A binder at this site had to cover nonpolar side chains on neighbouring helices while accommodating the polar and charged groups around them. The target was a type IV Mrr restriction endonuclease domain-containing protein from Pseudomonas fluorescens, and the binder was an 82-residue minibinder.

Target sequence: MAADFENACISALKYLFEHDLHGWHEQSRTVDALHRRDLVCRILEKSAEVWRLMLEDIGSRYVVFEFKNYSKPITQNEIVTTERYLYPSALRKVAVVISHEDCADSAKAVIAGAMREHGKLIIPLSVPEIVDLLLSKDEGSDPNSYLFERVDQFLMGLGR

Starting binder: MDEAIERLRRRLSRFRREWRRARRRGESRDDLAAELESLMREFEALFGAVFSRPEVPASLIADLLDLSNPLHRAYVRFKDDN

Predicted structure:
């Protein structure tokens, strides 16, 4: 049941980004209610600019996808948990957190802190956003451009 | 597959109407809980069937995910209420 939600989201993400990332069928290690990580993908050599930014400028060869199967906004607690499982020594400094709802302001503050303090990029992505990306890709829009704008605006806004 | 999605949409709509009715009357109904669990199971089975295919149209993926959001919202709200 939670796994079916995760598999559906993975299939959607693969459709959106299969030419950029590899490893769409692997499950991550530890699973519990507080510390789950579901999928780790490797950034491909010929990936779009946003993934190259992650690899070259942030120094992350991998992207961790986490799936939060509940309809409450992501709070700071969920982000702290996600950050703890990003291991720079394993070239895992980027996470995409999938949820049914947008994240709360408290989560946004912790996300900014993670990048500012530890160079870890955490990108919340809601199910409605994924739906919009799927539909717009069918019209010829590039989902990578959406992500690039999100990351670029986030980095520009870190307030330093 | 479009027919299965539309049947689930209709069932969810009916569930929401019946739940609103039960809330107005102050009733706790085991049949609504069972229907919601059935909706969750059938939705997840449909998702599994669709994504077991080698090619899935983007519009079908979008329709399934678009249904997933209100279904999960209904589930969480129902459990919080009961």
């Amino acid at each position: 049941m939670a796994a079916d939600f995760e598999n559906a989201c993975i299939s959607a993400l693969k459709y959106l980004f299969e030419h950029d990332l590899h490893g769409w069928h692997e499950q991550s290690r530890t699973v519990d209610a507080l510390h789950r990580r579901d999928l780790v993908c490797r950034i491909l050599e010929k990936s779009a600019e946003v993934w190259r930014l992650m690899l070259e400028d942030i120094g992350s060869r991998y992207v961790v996808f986490e799936f939060k199967n509940y309809s409450k906004p992501i709070t700071q607690n969920e982000i702290v948990t996600t950050e703890r499982y990003l291991y720079p020594s394993a070239l895992r400094k980027v996470a995409v957190v999938i949820s049914h709802e947008d994240c709360a302001d408290s989560a946004k503050a912790v996300i900014a802190g993670a990048m500012r303090e530890h160079g870890k990029l955490i990108i919340p992505l809601s199910v409605p956003e994924i739906v919009d990306l799927l539909l717009s890709k069918d019209e010829g829009s590039d989902p990578n451009s959406y992500l690039f704008e999100r990351v670029d605006q986030f980095l520009m806004g870190l307030g330093r | 597959m479009d027919e299965a999605i539309e049947r689930l949409r209709r069932r969810l709509s009916r569930f929401r109407r019946e739940w609103r009715r039960a809330r107005r009357r102050g009733e706790s109904r085991d049949d609504l809980a069972a229907e919601l669990e059935s909706l969750m199971r059938e939705f997840e089975a449909l998702f599994g069937a669709v994504f077991s295919r080698p090619e899935v149209p983007a519009s079908l993926i979008a329709d399934l995910l678009d249904l997933s959001n209100p279904l999960h919202r209904a589930y969480v709200r129902f459990k919080d209420d009961n």

All structures and binding outcomes described here came from computational prediction, with none measured experimentally. The binder faced the target through its second and third helices. Each variant was built on and compared with the working design, initially the starting binder.

The first variant had serine in place of Leu65, a third-helix residue that grazed the target's Cys9, Ala12, Val127, Ile130, Val131 and Leu134. Predicted binding was reduced, and the binder could not be placed reliably. A small hydroxyl side chain probably suited this nonpolar patch less well than leucine.

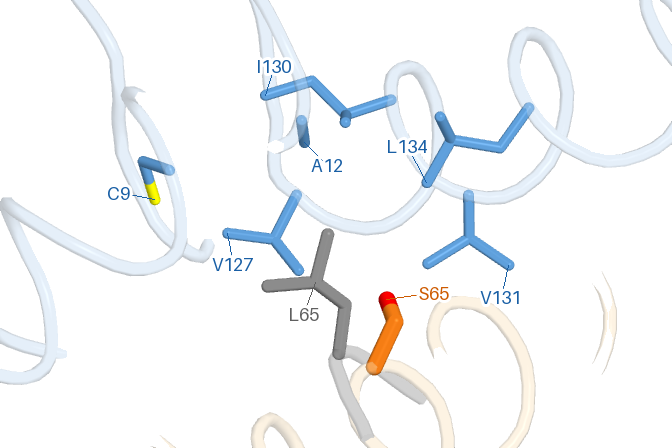
Serine (orange) in place of binder Leu65 (gray), overlaid on the earlier pose, with target residues including Cys9, Ala12 and Val127 in blue. Only one of the repeated predictions is pictured each time, with dashes for its possible hydrogen bonds; a bond that most other predictions lack is treated as absent in the text.

Tryptophan in place of Leu65 came next, with threonine in place of His72. The leucine bordered that same patch, while the third-helix histidine hydrogen-bonded to target Asn69 and lay against target His100. The pair was predicted to be damaging, and no dependable pose emerged. Excess bulk at one position or lost contacts at the other could have been responsible.

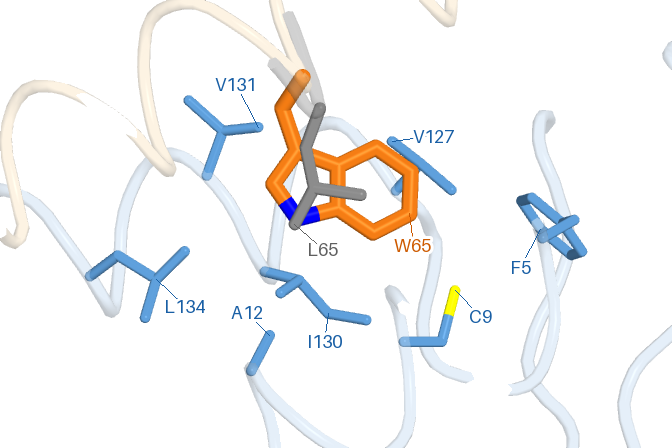
Tryptophan in place of binder Leu65, overlaid on the earlier pose near target Phe5, Cys9 and Val127.

Another variant combined alanine in place of Leu65 with tryptophan in place of Arg73, a third-helix residue that formed a salt bridge to target Glu101. Predicted binding was reduced, with the arrangement left uncertain. Removing nonpolar surface and giving up a charge pair were both plausible costs.

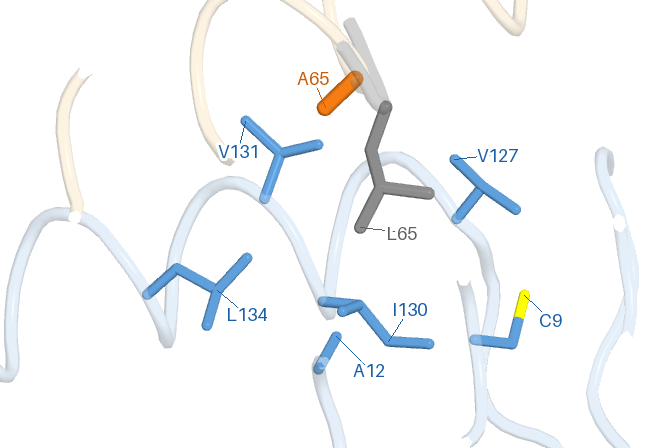
Alanine in place of binder Leu65, superimposed on the earlier pose beside target Ala12, Val131 and Leu134.

Tyrosine in place of Leu65 was accompanied by two second-helix substitutions, valine in place of Arg41 and tyrosine in place of Glu44. The arginine had no consistent partner, and the glutamate touched target Met1 and the similarly charged Asp4. The set was predicted to be damaging and gave no trustworthy pose. Crowding by either tyrosine may have outweighed any relief of charge repulsion.

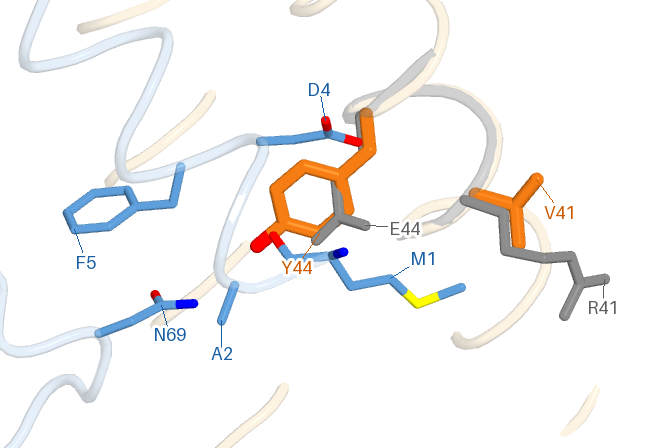
Tyrosine in place of binder Glu44 and valine in place of Arg41, overlaid on the earlier pose near target Met1, Asp4 and Phe5.

Glycine in place of Arg41, which lacked a lasting target contact, was tested alone. Predicted binding was essentially unchanged. Glycine found no partner either, suggesting that this position contributed little to the interface, and the substitution was not kept.

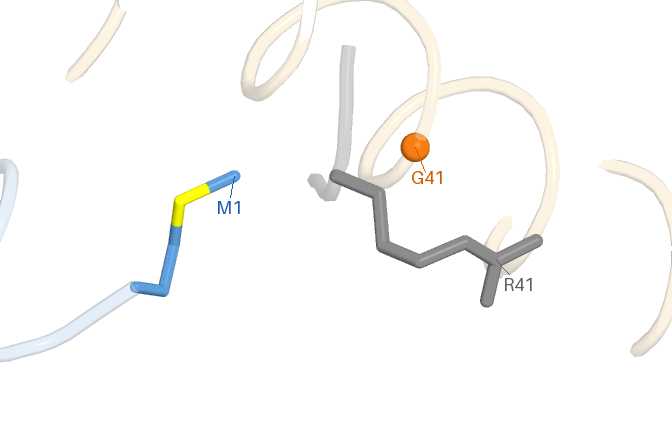
Glycine in place of binder Arg41, shown with target Met1.

On the third helix, leucine in place of Ile61 was paired with glutamine in place of Asn69. The isoleucine rested against target Ala12 and Leu134, and the asparagine hydrogen-bonded to the backbone of target His100. The pair was predicted to be tolerated but was not carried forward. Both substitutions conserved side-chain chemistry, although the pose was too uncertain to show whether the contacts survived.

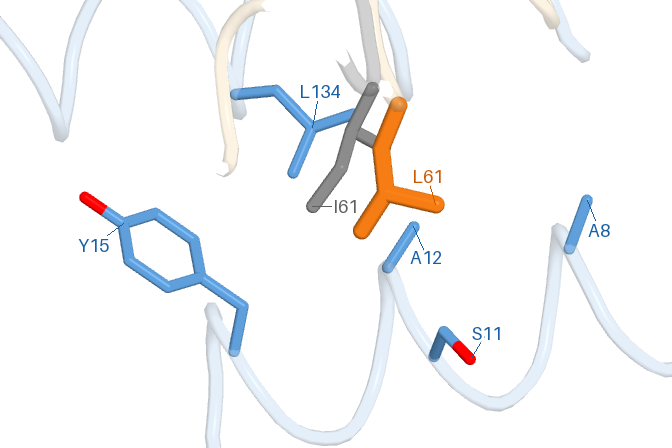
Leucine in place of binder Ile61, near target Ser11, Ala12 and Leu134.

Asparagine in place of Phe51, which met target Ala8 and Ser11 from the second helix, was combined with alanine in place of Leu65. Predicted binding was reduced, and no clear docking was found. Both substitutions removed hydrophobic surface, a likely cause. The starting binder remained the working design.

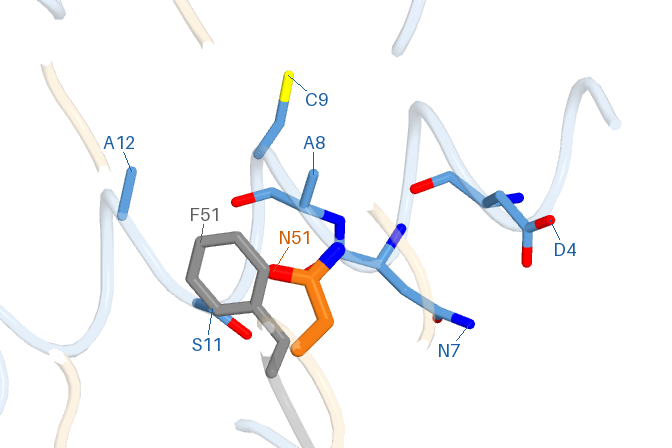
Asparagine in place of binder Phe51, laid over the earlier pose beside target Asn7, Ala8 and Ser11.

The next variant carried isoleucine in place of Val56, glycine in place of Ala58 and tyrosine in place of Ser68. The valine sat in a loop without a regular partner. On the third helix, the alanine touched target Tyr15 and the serine just reached target His100. The combination was predicted to be advantageous and became the working design.

Binder Tyr68 lay against target Met1, Phe5 and His100, and hydrogen-bonded to target Asn69 and the Met1 backbone. Binder Asn69 gained packing and a hydrogen bond with target His100, while the new isoleucine and glycine made only light contacts around target Tyr15. A ring tipped with a hydroxyl plausibly suited this mixed surface, but the tyrosine was never tested alone.

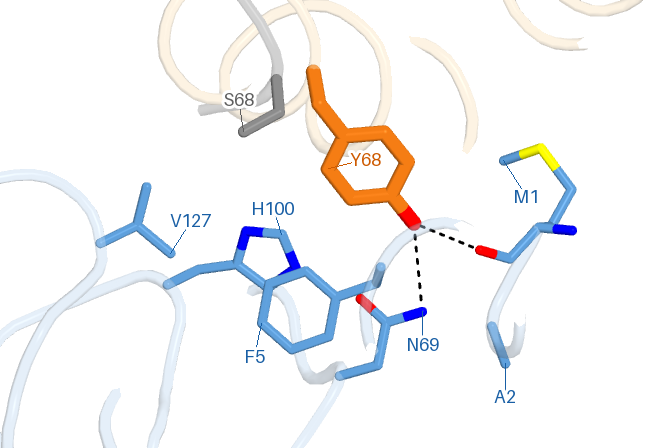
Tyrosine in place of binder Ser68, among target Met1, Phe5, Asn69 and His100.

Methionine in place of Phe47 was then tried with phenylalanine in place of His72. The old second-helix ring covered target Asp4, Asn7 and Ala8, while the histidine hydrogen-bonded to target Asn69 and also touched Ser71 and His100. Predicted binding was improved, and both were kept. Binder Met47 contacted only target Asp4, whereas Phe72 spread across target Met1, Asn69, Tyr70, Ser71 and His100. Broader packing may have repaid the lost hydrogen bond, though the two effects were not separated.

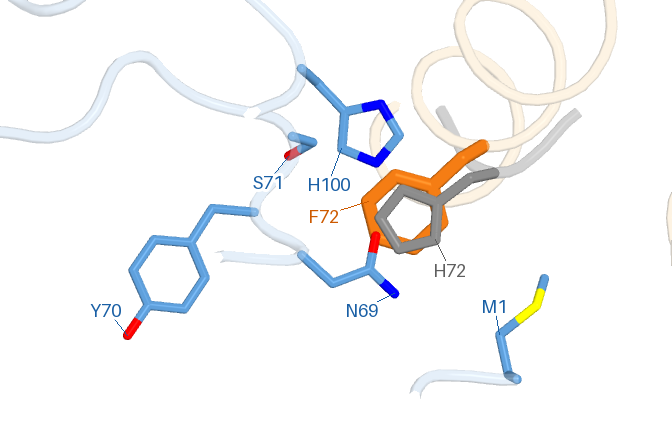
Phenylalanine in place of binder His72, with target Met1, Asn69, Tyr70, Ser71 and His100.

A further variant had isoleucine in place of Glu44, isoleucine in place of Leu65 and leucine in place of Phe72. At this stage the glutamate skimmed target Met1 and Asp4, Leu65 rested on target Ala8, and the phenylalanine held the broad contact just described. Predicted binding was greatly reduced, and the binder had no convincing placement. Loss of the flat ring or the poorer fit of beta-branched side chains could have contributed.

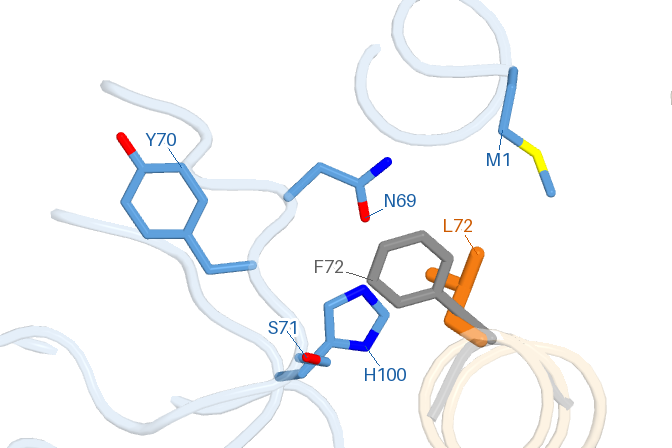
Leucine in place of binder Phe72, overlaid on the earlier pose near target Asn69, Tyr70, Ser71 and His100.

Arginine in place of Tyr68 came with lysine in place of Asn69. The tyrosine engaged target Met1, Phe5, Asn69 and His100, and the binder's asparagine hydrogen-bonded to target His100 and touched Val127. This pair was predicted to be severely damaging. No reliable pose was obtained, but long cationic side chains were probably poor replacements for a ring and a compact neutral group.

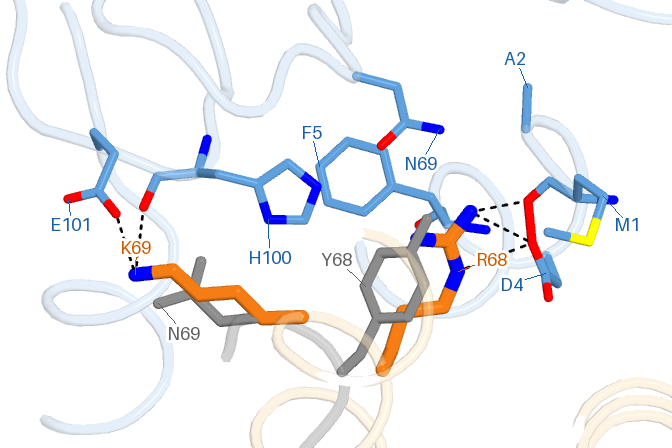
Arginine in place of binder Tyr68 and lysine in place of binder Asn69, near target Met1, Phe5 and His100.

Serine in place of Asn69 altered only the binder residue facing target His100 and Val127. It was predicted to be advantageous and joined the working design. Serine preserved both the hydrogen bond and the packing, so the contacts did not explain the gain.

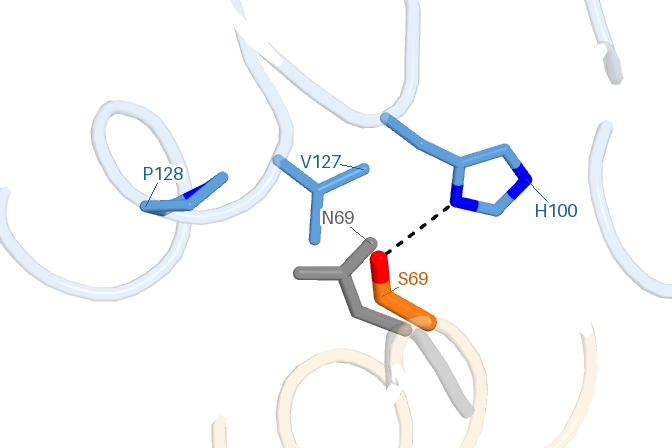
Serine in place of binder Asn69, beside target His100, Val127 and Pro128.

Glutamate in place of Pro57, threonine in place of Ile61 and glutamate in place of Asp66 were introduced together. The loop proline brushed target Tyr15, the isoleucine met target Ser11, Ala12 and Leu134, and the third-helix aspartate touched target Val131. Predicted binding was sharply reduced. Binder Glu57 had no stable partner, Thr61 retained target Ala12 and Leu134, and Glu66 scarcely reached target Val131. Poorer nonpolar packing or a looser loop may have outweighed new contacts from binder Ile56 to target Ser11, Lys14 and Tyr15.

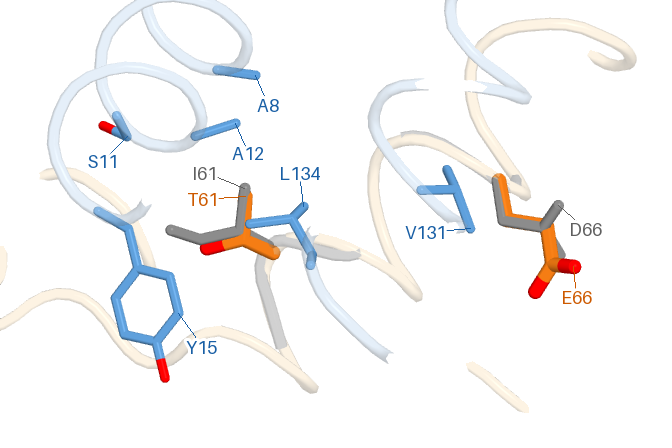
Threonine in place of binder Ile61 and glutamate in place of Asp66, with target Ser11, Ala12, Val131 and Leu134.

Another set comprised isoleucine in place of Gly58, glutamine in place of Ile61 and glutamate in place of Arg73. The glycine lightly touched target Tyr15, Leu134 and Asp138, and Ile61 sat against target Ser11, Ala12 and Leu134. The arginine contacted target Ser71 and paired with Glu101. The set was predicted to be damaging. Binder Ile58 packed more fully against the glycine's neighbours, but Gln61 traded its packing for a hydrogen bond to target Ser11, and Glu73 held no persistent contact. The lost packing and salt bridge were both likely costs.

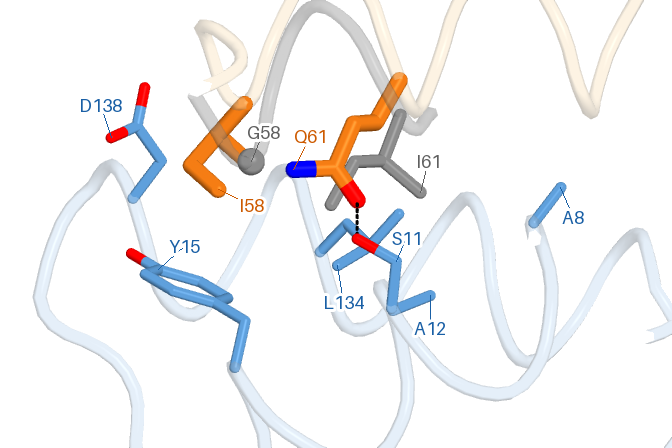
Glutamine in place of binder Ile61 and isoleucine in place of Gly58, near target Ser11, Tyr15, Leu134 and Asp138.

Serine in place of Glu44 was combined with leucine in place of Phe51 and serine in place of Val76. The glutamate sat near the negative charge of target Asp4, the phenylalanine met target Ala8 and Ser11, and the third-helix valine touched target Ser71. Predicted binding was improved, and all three were retained.

Binder Ser44 hydrogen-bonded to target Asp4, Leu51 lay against target Asn7 and Ala8, and Ser76 only grazed target Ser71. Elsewhere, binder Tyr68 gained packing with target Asn69, while binder Asp66 lost its contact with target Val131. Exchanging repulsion for a hydrogen bond offered a plausible explanation, although no variant isolated it.

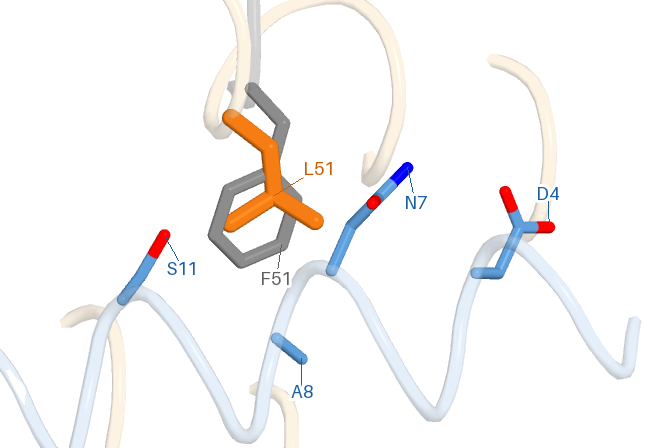
Leucine in place of binder Phe51, with target Asp4, Asn7, Ala8 and Ser11.

This variant was the best overall, with a confidently modelled interface and predicted binding greatly improved over the start.

Final binder: MDEAIERLRRRLSRFRREWRRARRRGESRDDLAAELESLMREFSALMGAVLSRPEIPGSLIADLLDLYSPLFRAYSRFKDDN

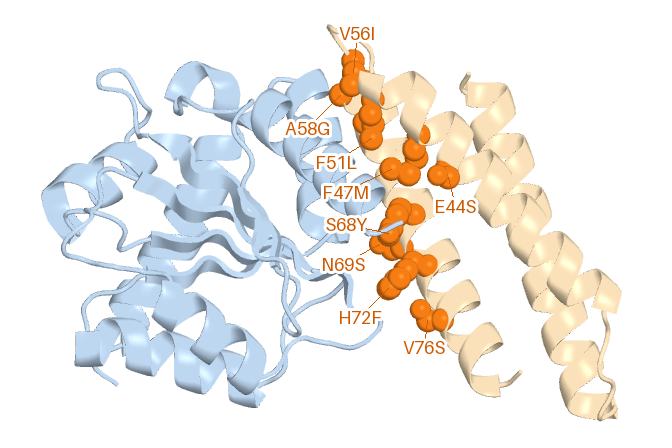
The whole final complex, with the target pale blue, the binder pale orange and side chains that differ from the start as orange spheres.

The predictions favored a binder with aliphatic side chains against the target's helices: Ile61 at target Ala12 and Leu134, Ala62 at target Val131, Leu134 and Leu135, and Leu51 and Leu65 at target Ala8. They also favored designs with aromatic rings at binder positions 68 and 72, a hydrogen-bonding tyrosine toward target Met1 and Asn69 and a phenylalanine across target Tyr70, Ser71 and His100. Small neutral hydrogen-bonding groups suited binder position 69, facing target His100, and apparently position 44, which shared target Asp4 with binder Met47. Of the retained substitutions, only Ser69 was tested alone.

The predictions argued against replacing binder Leu65, since every variant that did so fared worse. On evidence from combined substitutions only, they also disfavored polar residues at binder position 61, positive charges at 68 and 69, smaller nonaromatic residues at 72, and loss of the Arg73 salt bridge to target Glu101.